Engineer: The target is a Band 7 domain-containing protein from Protostomia, possibly just one domain of it: MTLQVESPCVYTSQGVPISVTGIAQVKIQGQNEDMLLTACEQFLGKQESEIQHIALVTLEGHQRAIMGSMTVEEIYKDRKKFSKQVFEVASSDLVNMGITVVSYTLKDIRDEE

The starting minibinder is: NNFEFLMRIINRFQRYLERFRAAGLSLPDPREMFADLSDAEFDQAKVILRVLYRREIRAELARRRRQQ

Structure prediction before any mutation:
Amino acid sequence: MTLQVESPCVYTSQGVPISVTGIAQVKIQGQNEDMLLTACEQFLGKQESEIQHIALVTLEGHQRAIMGSMTVEEIYKDRKKFSKQVFEVASSDLVNMGITVVSYTLKDIRDEE
Amino acid sequence: NNFEFLMRIINRFQRYLERFRAAGLSLPDPREMFADLSDAEFDQAKVILRVLYRREIRAELARRRRQQ
């Protein structure tokens, strides 16, 4: 499942507003029965759109938090650092829902002024 | 899409469970419930069904203890 993670007009650690678009790939790890059990328990009684929304909101929250912890220069200059931090935090959080983050990529950065 | 596959298995199992419990019947054989799946697809579904059946068996035992 591919998710477009939007964080419009977020203030960096310097108080500069920027917008970021990230792309995340997520899946259910069917080879891990504990994660599969967690996914079944979390998904029961929900629609696929609700599960997609929960995963998206989680990713948006972490993306926004990391944007606020970095300077504009850090985000522009070292996109790998930004992407790695979002990936690591989102992975650790989504595992509690039985969801594996396969990848996270910074697609676009926009200066809002 | 393994989200769609998981949701298909979960939702169909839940529909059978609700119907058969309302009628006082035991669930049919899992292969019959998922006759539309290929053998390869059903092998994948068995992992999910193991989890769902285990959870339902625990719930049924808890219900019987309350009725004693």
């Amino acid at each position: 499942m591919t998710l477009q993670v939007e964080s419009p007009c977020v203030y960096t650690s310097q108080g500069v507003p920027i917008s970021v678009t990230g792309i995340a790939q997520v899946k259910i790890q069917g080879q891990n029965e504990d994660m599969l059990l967690t996914a079944c328990e979390q998904f029961l009684g929900k629609q696929e759109s609700e599960i997609q929304h929960i995963a998206l909101v989680t990713l948006e929250g972490h993306q926004r938090a990391i944007m606020g912890s970095m300077t504009v220069e850090e985000i522009y200059k070292d996109r790998k650092k930004f992407s790695k931090q979002v990936f690591e935090v989102a992975s650790s959080d989504l595992v509690n829902m039985g969801i594996t983050v396969v990848s996270y990529t910074l697609k676009d950065i926009r200066d809002e002024e | 899409n393994n989200f769609e596959f998981l949701m298909r298995i979960i939702n169909r199992f839940q529909r059978y469970l609700e119907r058969f419990r309302a009628a006082g019947l035991s669930l049919p054989d899992p292969r019959e419930m998922f006759a539309d799946l290929s053998d390869a697809e059903f092998d994948q579904a068995k992992v999910i069904l193991r989890v769902l059946y285990r959870r339902e068996i625990r719930a049924e035992l808890a219900r019987r203890r309350r009725q004693q």

Analyst: Every structure and binding effect here is a computed prediction, presumably a reasonable guess, and none is a measurement.

Engineer: N11F in the binder: keep or toss?

Analyst: Toss; predicted binding worsens sharply. N11, in the binder's first helix, only grazes target K46, and with phenylalanine there the binder cannot be placed reliably. A large ring may fit poorly at this polar edge.

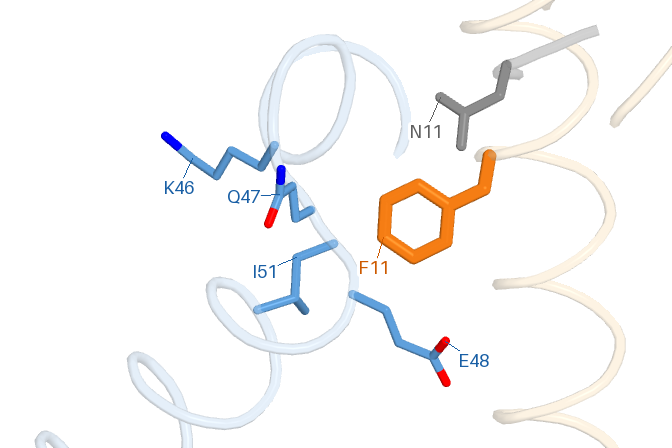
N11F beside target K46, Q47, E48 and I51, with the old side chain gray, the new one orange and target residues blue. Only one of the repeated predictions is pictured each time, with dashes for its possible hydrogen bonds; the text goes by what most predictions agree on, which may be fewer bonds.

Engineer: What happens to affinity with F3M and R50S?

Analyst: Predicted affinity falls steeply. Binder F3 nestles among target M1, V26, K27, I28, F43, E48, I51 and I99, while R50, in the second helix, forms a salt bridge with target E33. The variant gives up both ring and charge and has no dependable binding geometry. Either change could be responsible.

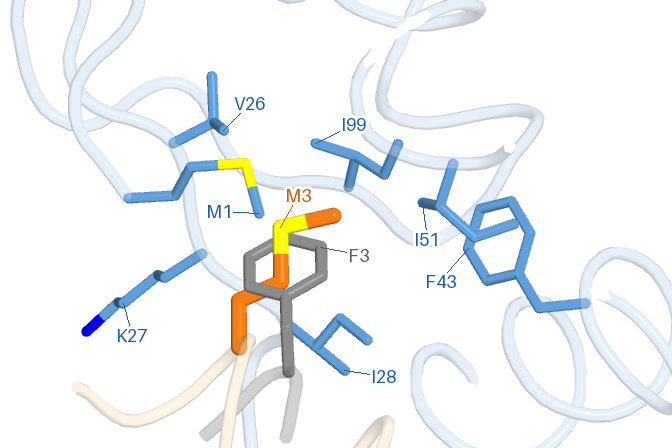
F3M among target M1, V26, K27, I28, F43, I51 and I99.

Engineer: Do F20Y and V47L leave binding intact?

Analyst: Yes, and they are predicted to improve it, so this becomes the working design. V47, in the binder's second helix, just brushes target G30 and L36, whereas the longer leucine rests against target Q31, E33 and L36. Binder position 20 has no lasting target contact either way. Leucine's reach is the likelier explanation, though the mutations are not separated.

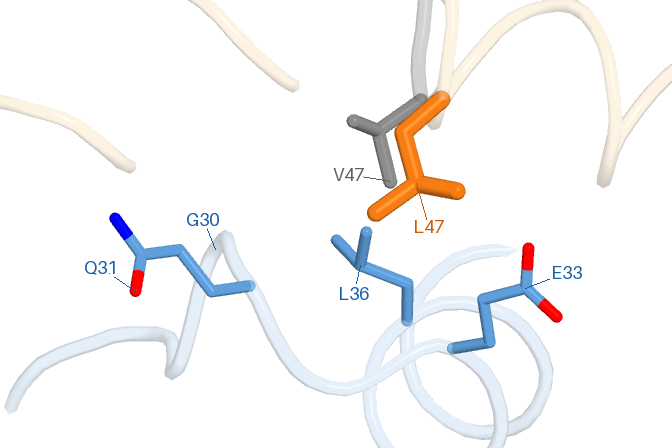
V47L beside target G30, Q31, E33 and L36.

Engineer: Would N2L with R55E be a gain or a loss?

Analyst: A large predicted loss. Binder N2 hydrogen-bonds to the backbone of target I28, which a leucine side chain cannot do. Binder R55 lightly touches target L37, E41 and L44, so glutamate would bring a like charge near E41. Both are plausible costs, but the variant's placement is too uncertain to judge.

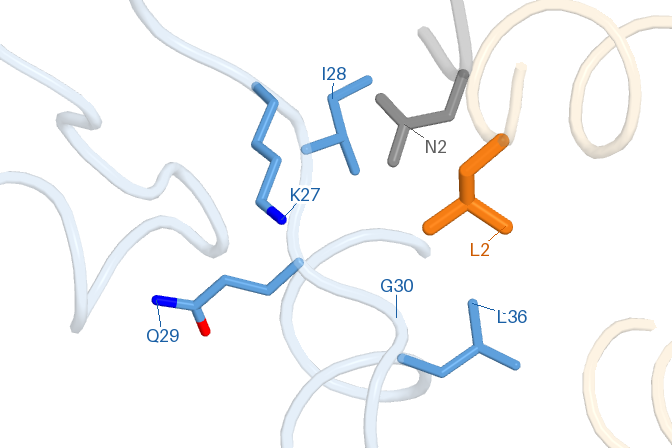
N2L near target K27, I28, Q29, G30 and L36.

Engineer: Does the variant with M7A and V51T bind more or less avidly than the working design?

Analyst: Less avidly, by prediction. Binder M7 lies against target F43 and I51, while alanine only skims F43, K46 and E48. Threonine at binder position 51 keeps valine's contacts with target L37 and L36, but puts a hydroxyl by those leucines.

Elsewhere, binder L6 gains target A39, I10 gains F43, and N11 bonds to the G45 backbone, while binder L47 leaves target Q31 and E33, and N2 stops resting on I28. The lost hydrophobic surface probably outweighs the gains.

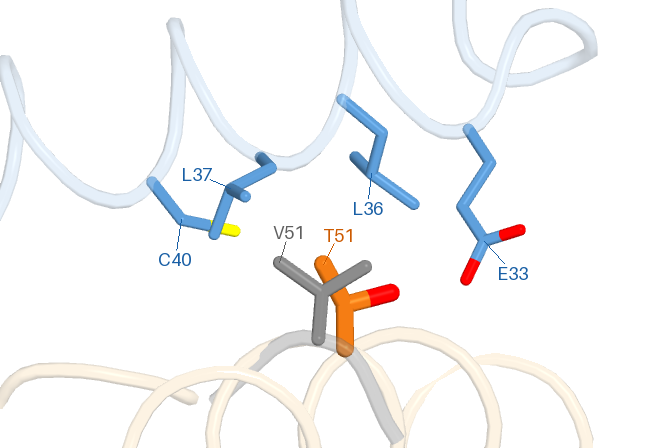
V51T beside target E33, L36, L37 and C40.

Engineer: Is binding diminished by I48L?

Analyst: Yes, greatly, in the prediction. I48, in the binder's second helix, touches target L36, and the leucine variant finds no trustworthy position. The two side chains are isomers, so branching may matter, either against L36 or within the binder. That contact alone does not explain so large an effect.

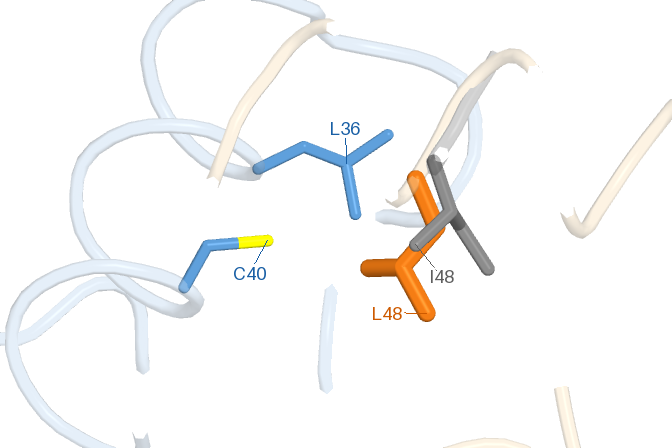
I48L, overlaid on the working design's pose, with target L36 and C40.

Engineer: I48V with R55K: keep or toss?

Analyst: Toss; modelled binding worsens. Valine keeps isoleucine's branching but has less reach toward target L36. Lysine keeps the positive charge of binder R55 near target L37, E41 and L44. Conservative as both are, the complex becomes uncertain, and neither can be blamed individually.

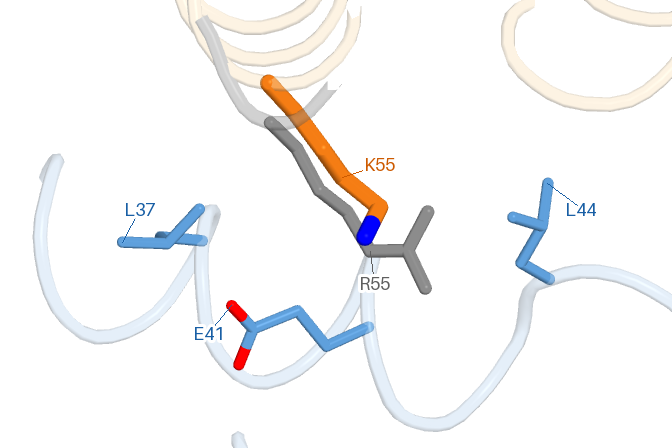
R55K near target L37, E41 and L44.

Engineer: What do N2H and M7R do to affinity?

Analyst: Predicted affinity drops a long way. Histidine may not reproduce binder N2's hydrogen bond to the target I28 backbone, and arginine brings a charge where binder M7 meets the nonpolar target F43 and I51. Both reasons are inferences, as no reliable complex emerges.

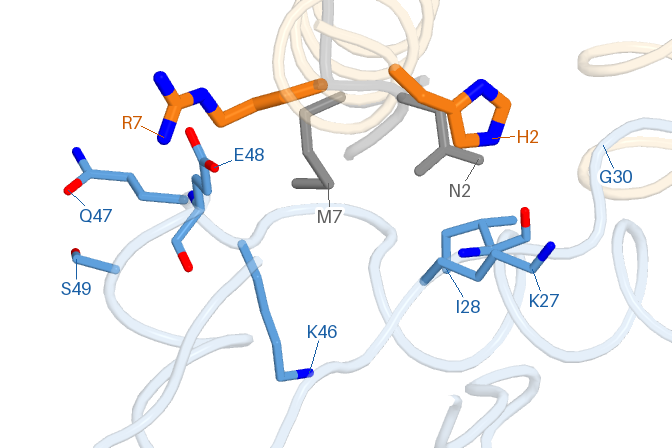
M7R and N2H, overlaid on the working design's pose, near target K27, I28, G30 and K46 through S49.

Engineer: Does binding survive E4P with R55I?

Analyst: Yes, and it is predicted to improve, so both join the working design. Binder E4 sits close to target E48, a like charge. Proline removes that charge and leans on E48, at the start of the helix, where its rigid ring is usually tolerated.

Isoleucine turns binder R55's glancing contacts into firm ones with target L37, C40, E41 and L44, a largely hydrophobic helix face. Binder R58 also gains a salt bridge to target E41, while binder N1 loses its hydrogen bond to target E48. Either mutation, or both, may supply the benefit.

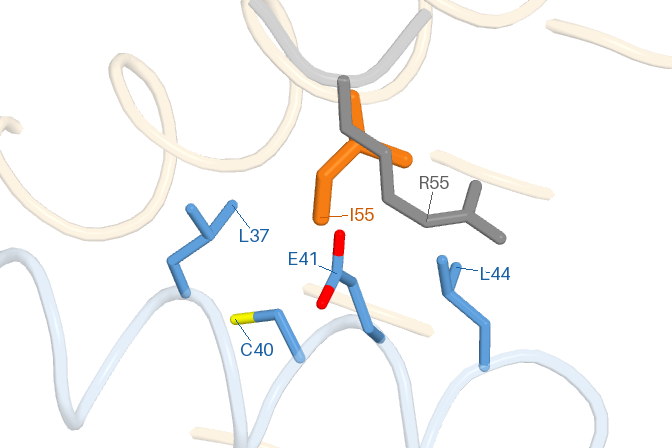
R55I beside target L37, C40, E41 and L44.

Engineer: L6E with Q14N: gain or loss?

Analyst: A heavy computed loss. Binder L6 covers target I28 and F43, where burying a carboxylate would probably be costly. Binder Q14 only just reaches target L44 and G45, and asparagine is shorter. I suspect L6E more, but the variant has no settled placement to confirm it.

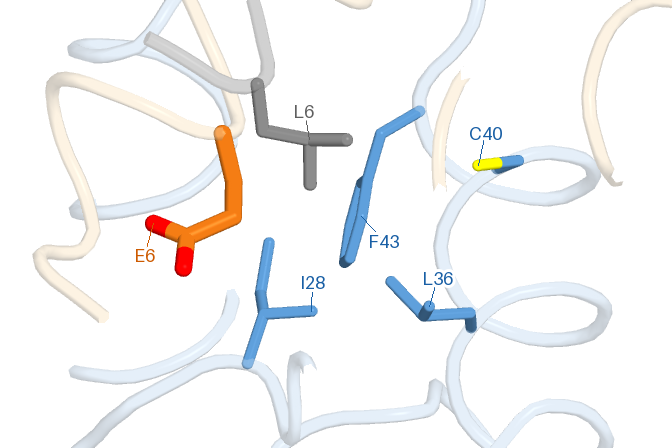
L6E among target I28, L36, C40 and F43.

Engineer: With V51K and R58Q, is binding more or less avid?

Analyst: Much less avid, as modelled. Binder V51 sits on target L36, L37 and C40. Lysine keeps these and adds a salt bridge to target E33, but glutamine at binder position 58 loses the bridge to target E41. Binder P4, I10 and L47 also lose contact with target E48, C40 and Q31, respectively. The new bridge does not rescue the pair, perhaps because lysine fits the hydrophobic patch poorly.

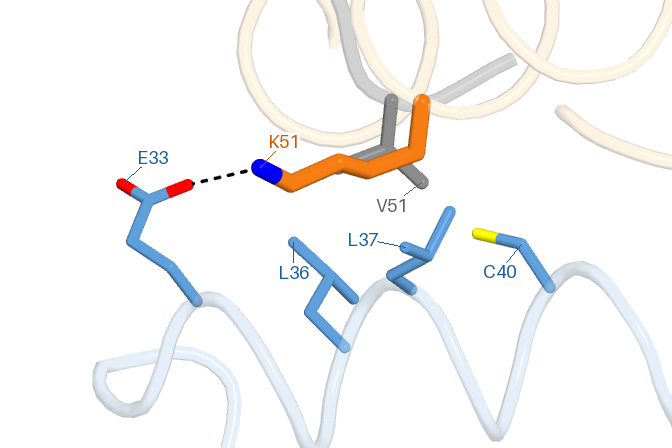
V51K beside target E33, L36, L37 and C40.

Engineer: Do N1F and L52I diminish binding?

Analyst: Yes, the predicted decline is severe. N1, at the binder's tip, has no persistent target contact here, while L52, in its second helix, meets target C40. Isoleucine's branching could disturb that fit, or the new ring could favor another arrangement. The variant's position is unresolved, so the cause stays open.

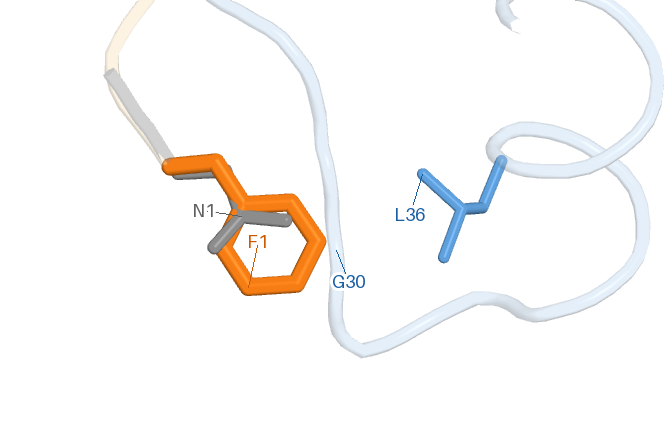
N1F with target G30 and L36.

Engineer: Q14E: keep or toss?

Analyst: Keep; predicted binding improves, and it enters the working design. Where glutamine in the binder's first helix hardly meets target L44 and G45, glutamate lies against L44 and hydrogen-bonds to the G45 backbone. Its carboxylate is a strong acceptor, which probably suits a backbone NH in that loop. This mutation comes alone, so it earns the credit.

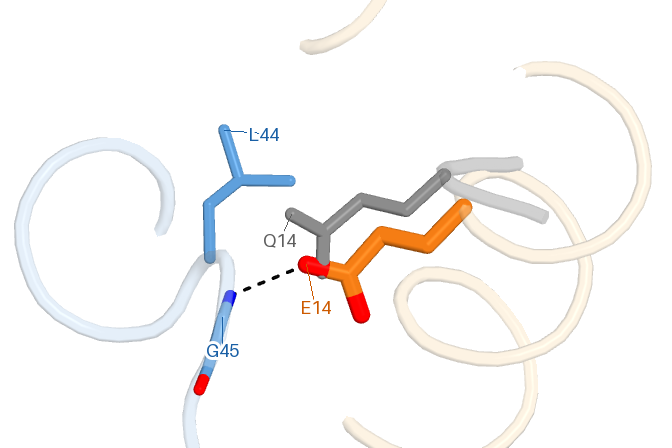
Q14E beside target L44 and G45.

Engineer: How does affinity respond to F3Y with E14Q?

Analyst: It is predicted to fall sharply. E14Q undoes the change that brought the bond to target G45, and tyrosine adds a hydroxyl to the ring enclosed by target M1, V26, K27, I28 and F43. The previous working design has a well-defined position with Q14, and this variant does not. That points to F3Y, perhaps because the pocket cannot accommodate the hydroxyl.

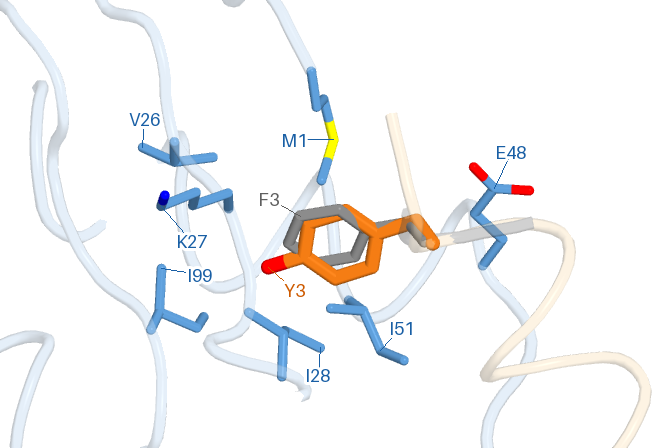
F3Y among target M1, V26, K27, I28, E48, I51 and I99.

Engineer: Does N2L by itself leave binding intact?

Analyst: No, it badly impairs predicted binding. Binder N2 both touches target I28 and hydrogen-bonds to its backbone, whereas leucine touches target G30 instead. A nonpolar contact apparently cannot replace that bond. This could also account for the earlier trial pairing N2L with R55E, though it does not clear R55E.

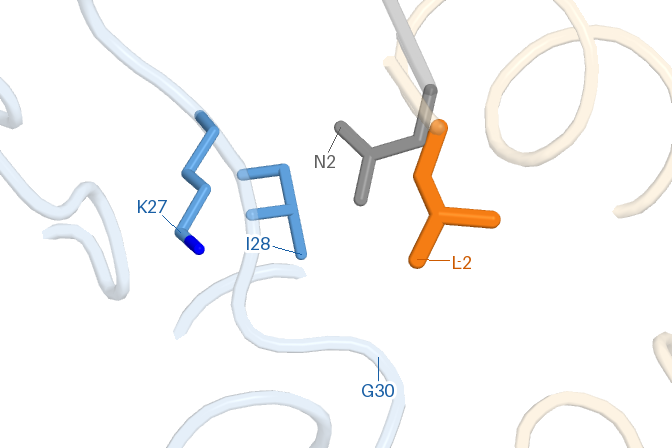
N2L near target K27, I28 and G30.

Engineer: Would I10L with S26A be a gain or a loss?

Analyst: Neither, by prediction, so the working design stands. Leucine at binder position 10 meets target C40, F43 and L44 just as isoleucine does, suggesting that either shape serves. Position 26, in a binder loop, stays clear of the target as serine or alanine.

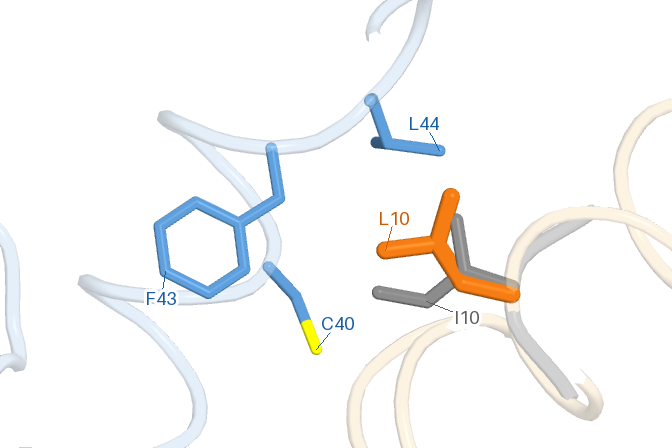
I10L beside target C40, F43 and L44.

Engineer: Does the variant with F3M and R58G bind more or less avidly?

Analyst: Far less avidly, in the prediction. Methionine at binder position 3 keeps target I28 and F43 and touches E48, but loses the ring's contacts with M1, V26 and K27. Glycine removes binder R58's bridge to target E41 and may loosen the helix. Both could contribute, though every trial replacing F3 so far fares poorly.

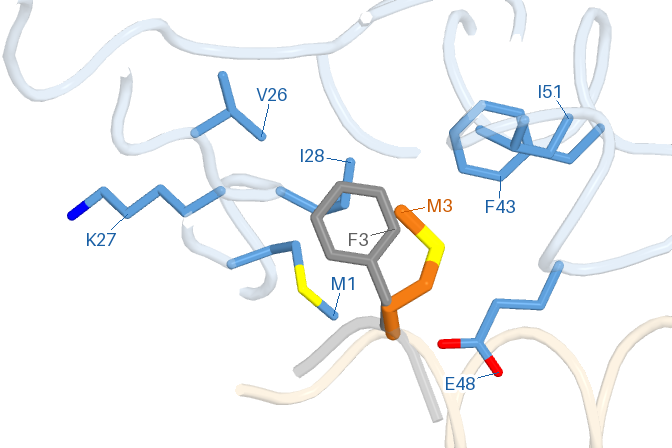
F3M among target M1, V26, K27, I28, F43, E48 and I51.

Engineer: Is binding diminished with I10L and M33L?

Analyst: No, predicted binding is about the same, and neither is carried forward. Binder L10 again keeps target C40, F43 and L44, and binder loop position 33 has no stable target contact before or after. Binder R58's bridge to target E41 disappears at no evident cost, hinting that it is secondary.

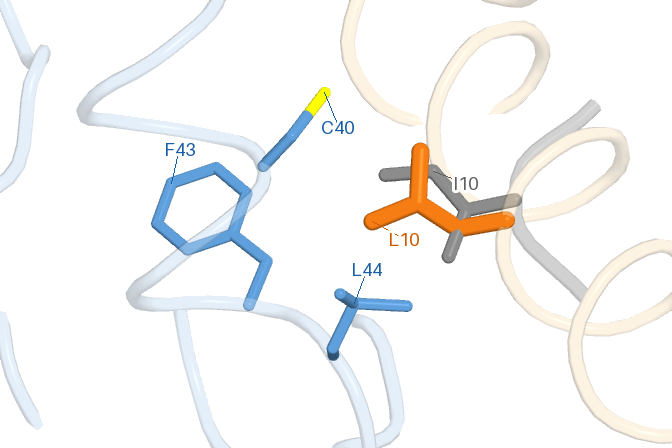
I10L with target C40, F43 and L44.

Engineer: S26A with R54Y: keep or toss?

Analyst: Keep; modelled binding improves, and both go into the working design. R54, in the binder's second helix, forms a salt bridge with target E33, while tyrosine lies against target L37 instead. Covering that leucine may be worth more than an exposed charge pair. Binder A26 remains away from the target and was part of a neutral pair earlier, so R54Y is the likelier contributor, though it is never tried alone.

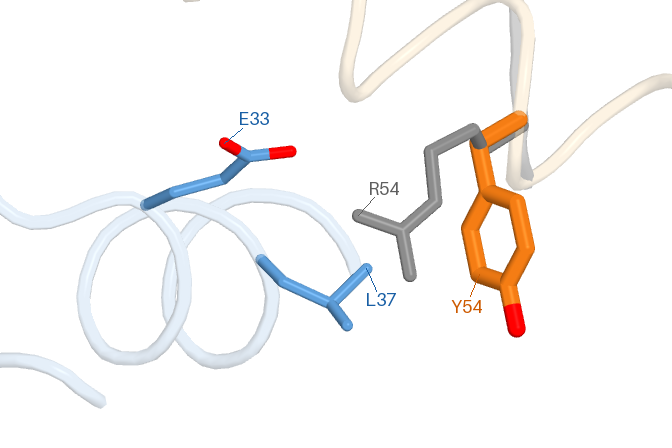
R54Y beside target E33 and L37.

Engineer: Which design comes out best overall?

Analyst: That one, carrying E4P, Q14E, F20Y, S26A, V47L, R54Y and R55I. Its interface is confidently modelled, and it is predicted to bind far better than the start. Its sequence is: NNFPFLMRIINRFERYLERYRAAGLALPDPREMFADLSDAEFDQAKLILRVLYYIEIRAELARRRRQQ

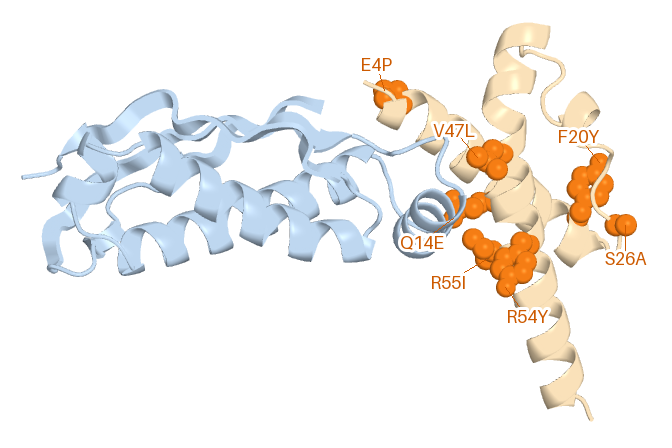
The whole final complex, with the target pale blue, the binder pale orange and side chains that differ from the start as orange spheres.

Engineer: So what does this target want from a binder?

Analyst: The predictions favor a hydrophobic interface with precisely placed polar edges. In the binder's first helix, they favor phenylalanine at 3 for the pocket around target V26, I28 and F43, nonpolar L6 and M7 beside it, and isoleucine or leucine at 10. Binder N2 and E14 flank these, bonding to the target backbone at I28 and G45, and the uncharged binder P4 sits by target E48.

In the second helix, they favor binder L47, I48, V51, L52, Y54 and I55 covering the target's L36, L37, C40 and L44. Binder R50 and R58 pair with target E33 and E41, though neither bridge is shown to be essential.

They disfavor leucine at binder positions 2 and 48 and phenylalanine at 11. Less certainly, because those mutations come in pairs, they argue against replacing F3, shrinking M7, or putting charges at binder positions 6, 7 and 51.